Mutating a minibinder against a putative pre-16S rRNA nuclease

The surface that the binder covered on its target, a putative pre-16S rRNA nuclease from Verrucomicrobiota, included a largely hydrophobic loop and a neighbouring helix bearing both acidic and nonpolar side chains. The 91-residue minibinder lay against it with its first two helices. All structures and binding effects described here were computed, and none should be taken as an experimental result.

Target sequence: MNYLGIDWGEKRIGLAFADEIGIAMPLQAAVAASKKERMRHIAEMITQRRAQELVVGYPLNMDGSIGFKAKEVDVFIEELEKRFRLPIHRVDERLSSHSVEQGLRGQKKKPTRQSGEIDSRAAALILQDFIEERSIRSGL

Starting binder sequence: QKRKEILDNLLFHLERFQRRLEEAPEKGDPKAFIRLILRFIIFMRVFFRFLRRMSREEKEYYREEILEIIRLMREIYRLARRFMAKRRRRQ

Here is the predicted structure of the unmutated complex.
């Protein structure tokens, strides 16, 4: 199963990929200035990687309620549904973002804020969590 | 080159798993702990499946990366056993 992981942001969209090996790896983030160009980048990755399902981070409030950020992601997911006829899964982000920031702080090379590297690492963690949970549910 | 990228990301995800296990509350939900153990088992299966696809020459070329992953898996196993031992001592 080929998955594309997505960490949506207004200006930067983090991307990750996993195939049947089951290890999520970061891809180049969609950082183009226009919203249309960022969506086109996503479409190119879906085609190039032959993605079969999409996995999108869902930023719930810490108490588990749906906030304004999650509602923005819902709008983005609706656009994905209109453009691609692929299953789309929402994954709770509450723990993933903190882990990415801490891990990158310990790296010898620090990412630039414009590269989207942090966003794509977040997408990889989101995607990895989803794959592991799906494997547990299916009985391995 | 694709092999190295997979090994580097496998190590990255294992390091994250180790931190999650270290940070797991000792008084937390036992179901959450069991799910962490199941995730570790999945990582082990993924890693050995990946090794099986590598040639003998590739394994030798990436020997240090492979050994570092195995070392980390052993550390995680020891940590998981300590959590299991603490849980058994409770009624």
């Amino acid at each position: 199963m080929n998955y594309l992981g997505i960490d949506w942001g207004e200006k930067r969209i983090g991307l990750a990929f996993a195939d049947e090996i089951g290890i999520a790896m970061p891809l180049q983030a969609a950082v183009a200035a226009s919203k249309k160009e960022r969506m086109r980048h996503i479409a190119e990755m879906i085609t190039q990687r032959r993605a079969q399902e999409l996995v999108v981070g869902y930023p719930l409030n810490m108490d588990g309620s749906i906030g304004f950020k999650a509602k923005e992601v819902d709008v983005f997911i609706e656009e994905l549904e209109k453009r691609f006829r692929l299953p789309i899964h929402r994954v709770d982000e509450r723990l993933s973002s903190h882990s990415v920031e801490q891990g990158l702080r310990g790296q010898k090379k620090k990412p630039t804020r414009q590269s989207g590297e942090i966003d794509s690492r977040a997408a990889a963690l989101i995607l990895q969590d989803f794959i592991e949970e799906r494997s547990i549910r299916s009985g391995l | 080159q694709k092999r190295k990228e997979i090994l580097d990301n496998l190590l990255f995800h294992l390091e994250r798993f180790q931190r999650r296990l270290e940070e797991a509350p000792e008084k937390g939900d036992p179901k959450a702990f069991i799910r962490l153990i199941l995730r570790f088992i999945i990582f082990m299966r993924v890693f050995f499946r990946f090794l099986r696809r590598m040639s003998r020459e590739e394994k030798e070329y990436y020997r240090e990366e492979i050994l570092e992953i195995i070392r980390l898996m052993r550390e995680i196993y020891r940590l998981a056993r300590r959590f299991m031992a603490k849980r058994r001592r409770r009624q």

Each mutant was made from the best binder so far, called the parent, and compared with it. All mutations were in the binder.

With K2D/H13R/I42F in place, the binder was predicted to match the parent. On the first helix, Arg13 gave up histidine's hydrogen bond to the backbone of target Ala24 and formed a salt bridge with target Glu132. On the second, Phe42 lay against target Ile131, Glu132 and Ser135, while Asp2 stayed clear of the target. Gains and losses may have cancelled, and the parent was kept.

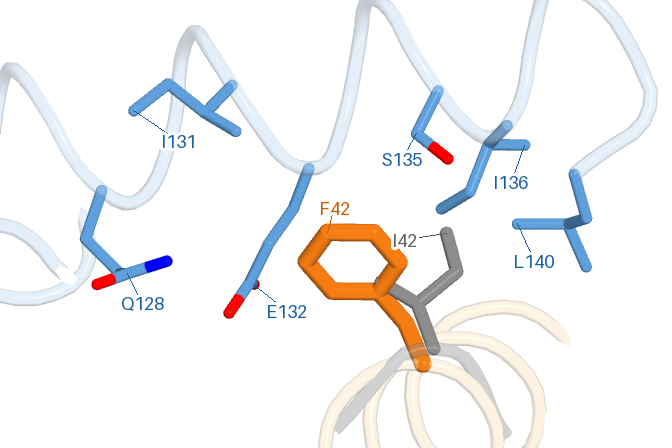
I42F near target Ile131, Glu132, Ser135 and Ile136, with the old side chain in gray, the new one in orange and target residues in blue. Here and below, any dashes link polar atoms that lie close in one sampled model; only those that persist from model to model count as bonds in the text.

N9F/R20Q/R35H probably left the binder holding the target less tightly, by the prediction, and was dropped. Phe9 spread over target Ala24, Pro26, Ala124 and Leu125 but lacked asparagine's hydrogen bond to target Arg121. Gln20 and His35 gave up salt bridges to target Asp129 and Glu133, respectively. Removing positive charges opposite an acidic helix was a plausible cost, though the three mutations could not be separated.

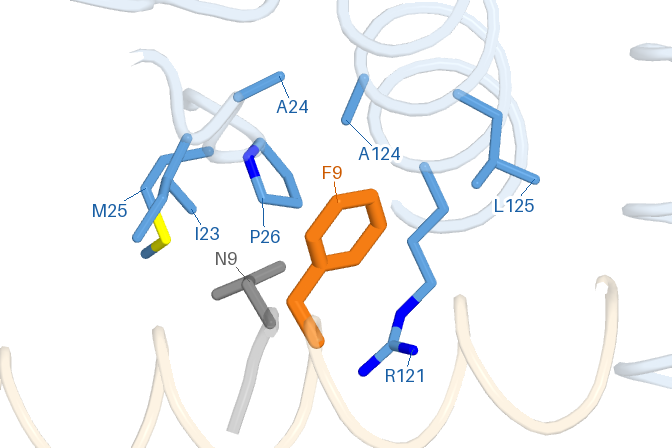
N9F among target Ala24, Pro26, Arg121, Ala124 and Leu125.

L10I made the binder bind better in the model, and this mutant became the parent. Both leucine and isoleucine at this first-helix position rested against Ile23 in the target's loop. Isoleucine branches closer to the backbone and may have fitted more snugly, but no new contact accounted for the gain.

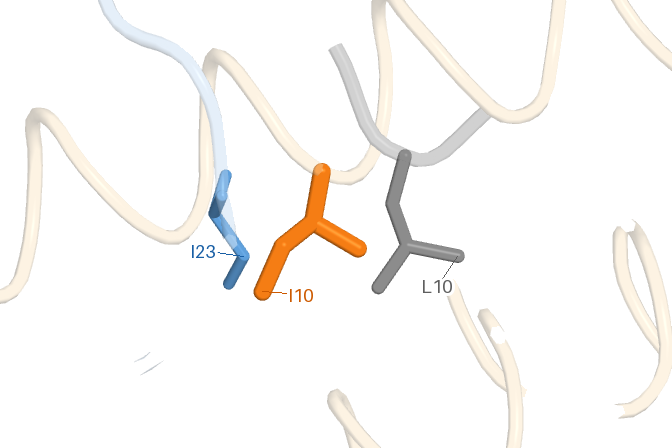
L10I beside target Ile23.

Carrying H13R/I42F/F47I, the binder was predicted to fall far short of the parent. Arg13 formed salt bridges with target Asp129 and Glu132 but lost histidine's hydrogen bonds to target Ala24 and Gln128. Phe42 kept only target Ser135, letting go of Ile136 and Leu140, and neither residue at position 47 held a lasting contact. Any of the three could have contributed, and the mutant was discarded.

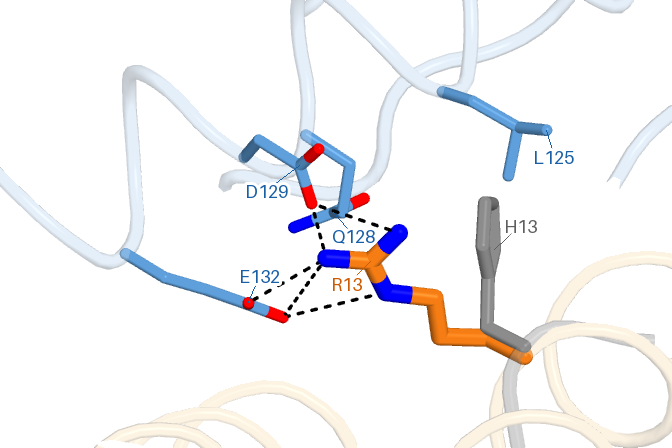
H13R near target Gln128, Asp129 and Glu132, with the old binder laid onto the new pose.

H13R alone was expected to loosen binding, so the parent stood. Arginine again traded the hydrogen bonds to target Ala24 and Gln128 for salt bridges with target Asp129 and Glu132. Added charge pairs evidently did not guarantee a gain, perhaps because the compact histidine better suited the space between the target's loop and helix.

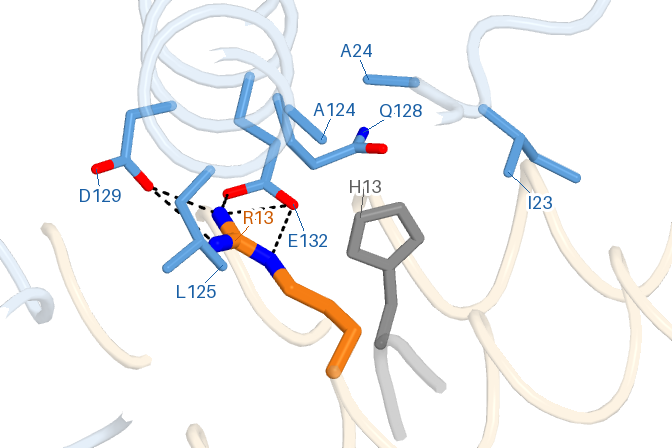
H13R with target Ala24, Gln128, Asp129 and Glu132.

I42F/V46R improved computed binding and gave the next parent. Val46, on the second helix, had simply touched target Ile21 and Ile23. Arg46 laid its long stem along target Gly22 and Ile23, hydrogen-bonded to the Ile21 backbone and Ser135, and formed a salt bridge with Glu132, linking the target's loop to its helix. Phe42 retained isoleucine's partners and added target Gly139. The arginine network was an appealing explanation, but neither mutation was tested alone.

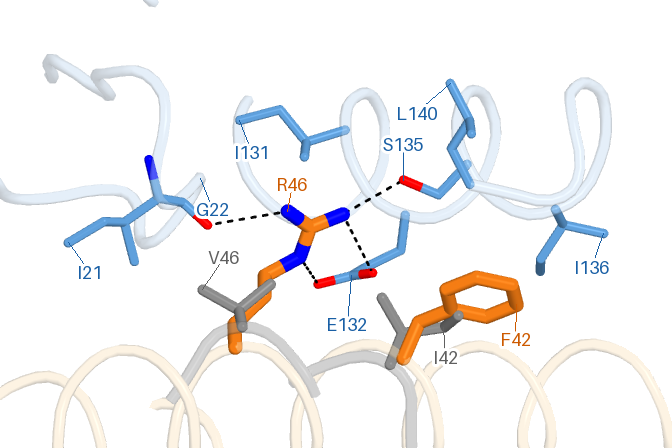
V46R and I42F among target Ile21, Gly22, Glu132, Ser135, Ile136 and Leu140.

With R39M/F43N, the binder performed far below the parent in the prediction and was set aside. On the second helix, Met39 lost arginine's salt bridges to target Asp129 and Glu133 and touched Ile136 instead. Asn43 hydrogen-bonded to target Glu132 but abandoned the ring's contacts with target Ile23 and Gln128. Arg46 also lost its bond to the target's Ile21 backbone, so the disturbance seemed to spread beyond the mutated positions.

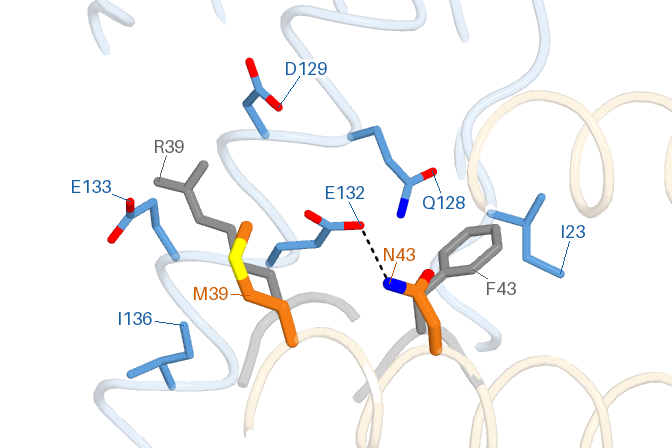
R39M and F43N near target Ile23, Gln128, Asp129, Glu132, Glu133 and Ile136.

N9F probably left binding about as tight as before, according to the model, and was not adopted. Asn9 had hydrogen-bonded to target Arg121 and the Ala24 backbone, whereas Phe9 covered target Ala24, Met25, Pro26 and Ala124. Nonpolar contact apparently compensated for the lost bonds. This hinted that the earlier N9F/R20Q/R35H mutant had suffered from its other mutations, although its parent was different.

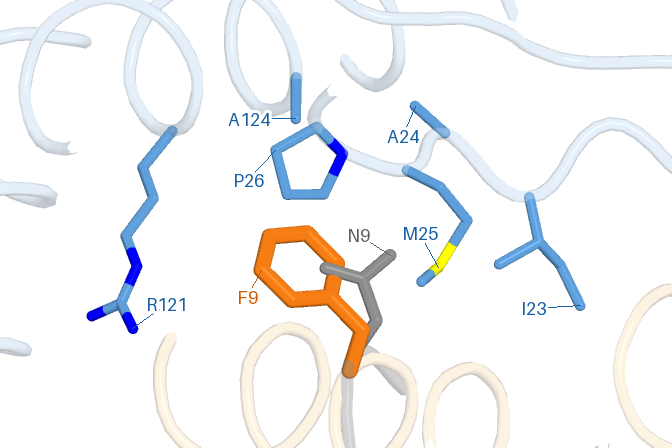
N9F beside target Ala24, Met25, Pro26, Arg121 and Ala124.

R19Y/R35M made no appreciable difference to predicted binding, and the parent remained. Tyr19, on the first helix, stayed against target Gln102 but lost a hydrogen bond to the backbone of target Ser99. Met35, on the second, exchanged the salt bridge with target Glu133 for contact with Ile136. Neither arginine seemed essential, possibly because polar bonds near the rim of an interface must compete with water.

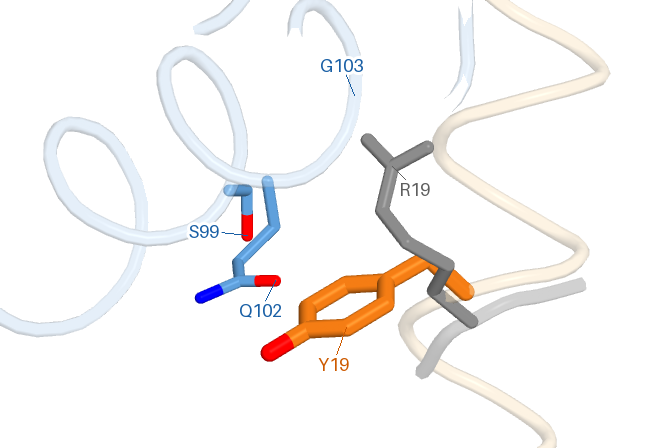
R19Y near target Ser99, Gln102 and Gly103.

With R46F, the binder was computed to do much worse than the parent, which was retained. The ring touched target Gly22, Ile23 and Ile131, but could not reproduce arginine's salt bridge to Glu132 or its hydrogen bonds to Ser135 and the Ile21 backbone. This single mutation suggested that the site rewarded arginine's polar tip, and that bulk was no substitute.

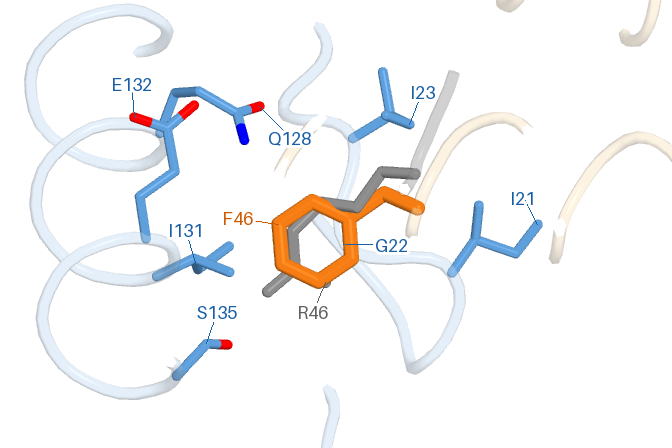
R46F among target Ile21, Gly22, Ile23, Ile131, Glu132 and Ser135.

R39M by itself was expected to tighten binding, and it was carried forward. Methionine gave up the salt bridges to target Asp129 and Glu133 but lay against Asp129 and Glu132. A flexible, uncharged chain may have covered this surface without the cost of stripping water from a charge. Because R39M/F43N had been made from the same parent, its large predicted loss now pointed to F43N, at least in that combination.

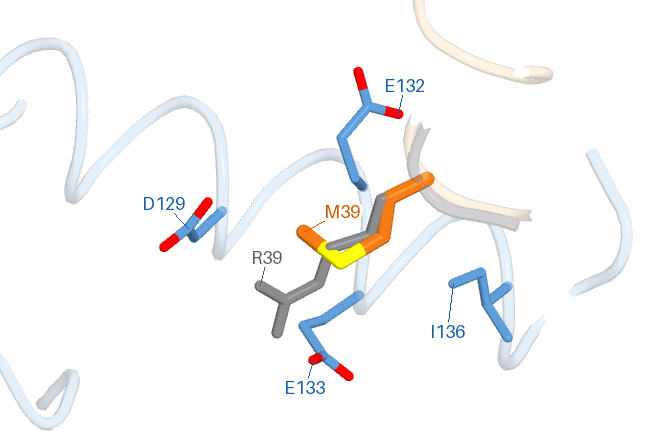
R39M facing target Asp129, Glu132, Glu133 and Ile136.

I10N/R16F/M39G weakened modelled binding greatly and was rejected. Asn10 placed a polar amide against the hydrophobic target Ile23. Phe16, also on the first helix, kept target Leu125 and reached Val100 and Glu101, but lost the salt bridge to Asp129. Gly39 left almost nothing to cover target Glu132, and glycine also tends to destabilize helices. Each was a plausible liability, and their shares were unknown.

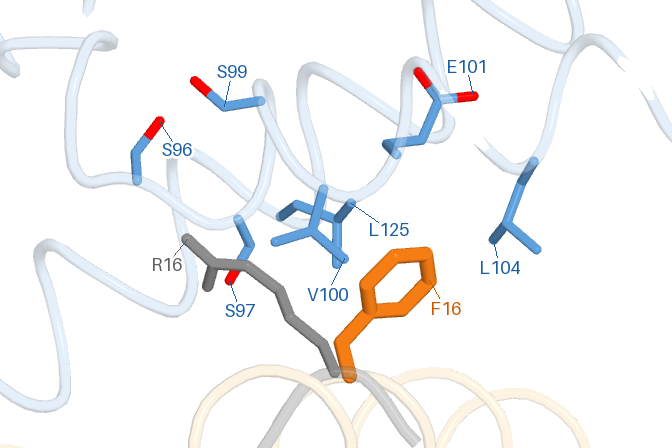
R16F near target Val100, Glu101, Leu104 and Leu125.

With R35V in place, the binder was predicted to stay level with the parent, so Arg35 remained. Valine lost the salt bridge to target Glu133 and only grazed Ile136. Together with the earlier methionine at this position, it suggested that this charge pair contributed little.

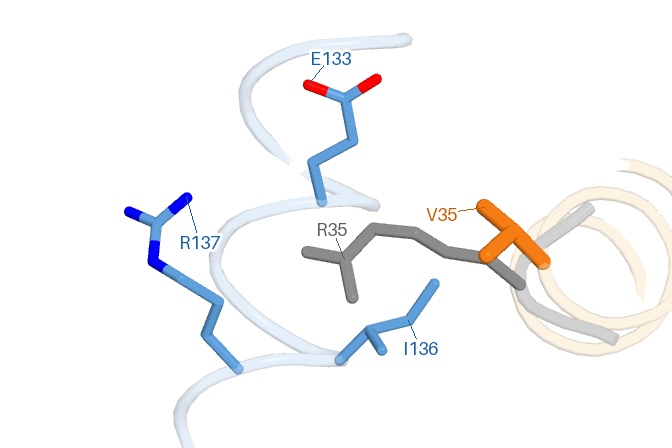
R35V near target Glu133, Ile136 and Arg137.

K2D/P25L/F47I probably left the binder gripping more tightly, as computed, and became the new parent. Binder positions 2 and 25 had no lasting contact with the target before or after, and position 47 only brushed target Ile23. The contacts therefore did not explain the gain. Replacing a proline could have steadied the first helix, but that was conjecture, as no mutant isolated P25L.

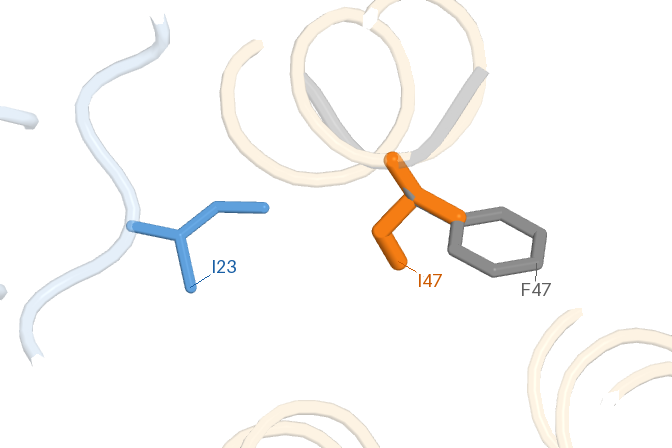
F47I near target Ile23.

N9K/M39W/F43L made predicted binding far worse and was not kept. The mutant could not be placed reliably on the target, so its contacts were unknown. In the parent, Asn9 bonded to the target's Ala24 backbone, Met39 lay along target Asp129, Glu132 and Ile136, and Phe43 touched target Ile23 and Gln128. Tryptophan may have been too bulky, leucine too small, or lysine unwelcome near target Arg121.

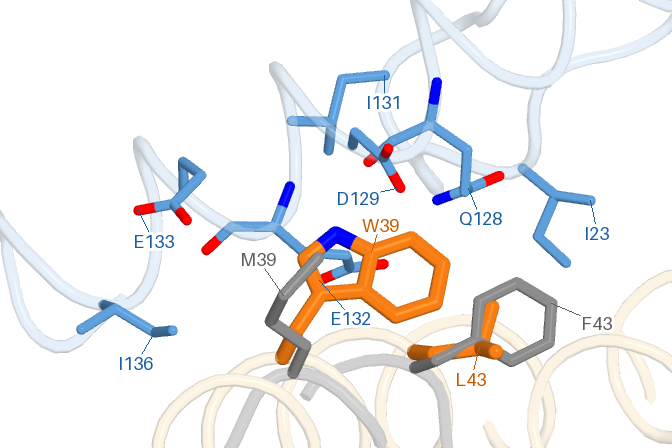
M39W and F43L near target Ile23, Gln128, Glu132 and Ile136, with the mutant laid onto the parent's pose.

With H13R on this later parent, the binder again fell short in the prediction, and histidine stayed. This time arginine kept the hydrogen bond to the target's Ala24 backbone and added one to the Ala124 backbone, but it left Gln128, while binder Phe43 lost target Ile23. The Ala24 bond alone thus could not explain the preference for histidine, and overall fit seemed the likelier reason.

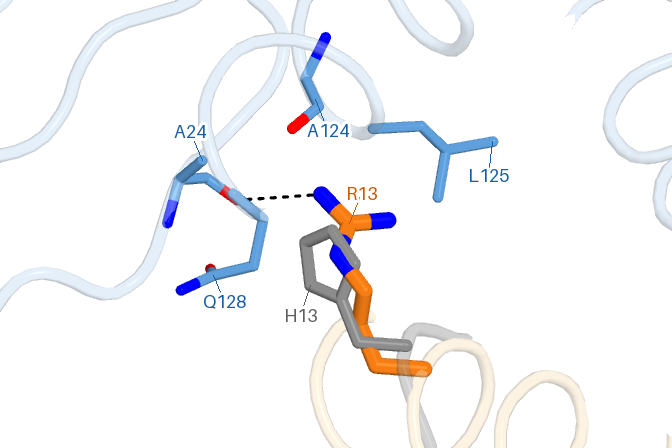
H13R among target Ala24, Ala124, Leu125 and Gln128.

R53V was expected to leave binding about as tight, and was not taken up. Arg53, far along the second helix, had formed a salt bridge with target Glu20 and touched Ile21, whereas valine did not engage the target. Here was another peripheral charge pair that appeared dispensable.

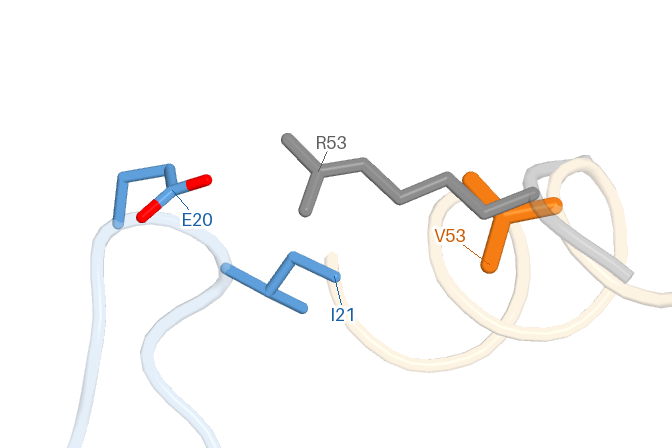
R53V near target Glu20 and Ile21.

The best design overall was the parent established by K2D/P25L/F47I, which differed from the start by K2D/L10I/P25L/R39M/I42F/V46R/F47I. It was predicted to bind far better than the starting binder, and its interface was modelled with confidence.

Final binder sequence: QDRKEILDNILFHLERFQRRLEEALEKGDPKAFIRLILMFIFFMRRIFRFLRRMSREEKEYYREEILEIIRLMREIYRLARRFMAKRRRRQ

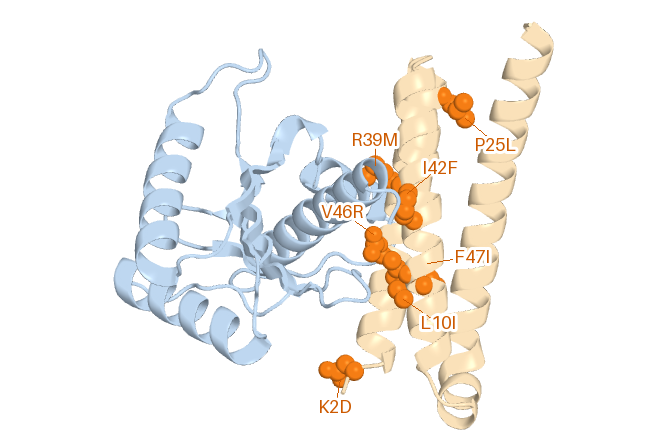
The whole final complex, with the target in pale blue, the binder in pale orange and the side chains that differ from the start as orange spheres.

For this target, the predictions favored nonpolar cover for the loop around its Ile23, supplied by binder Ile10 and Phe43, with a compact His13 between target Ala24 and Gln128. They favored arginine at position 46, joining the target's Ile21 backbone to Glu132 and Ser135, and an uncharged methionine at 39 along target Asp129 and Glu132. Phe42 covered target Ile136 and Leu140, while Arg16 and Arg20 paired with target Asp129, though their individual worth was untested. Position 9 accepted asparagine or phenylalanine, and the arginines at 19, 35 and 53 appeared replaceable.

The predictions argued against arginine at 13, phenylalanine at 46 and asparagine at 43. Less certainly, since they appeared only in combinations, they also discouraged a polar residue at 10, a smaller aliphatic one at 43, and glycine or tryptophan at 39. Across the interface, they favored side chains that fitted their surroundings over simply placing a positive charge opposite every acidic residue.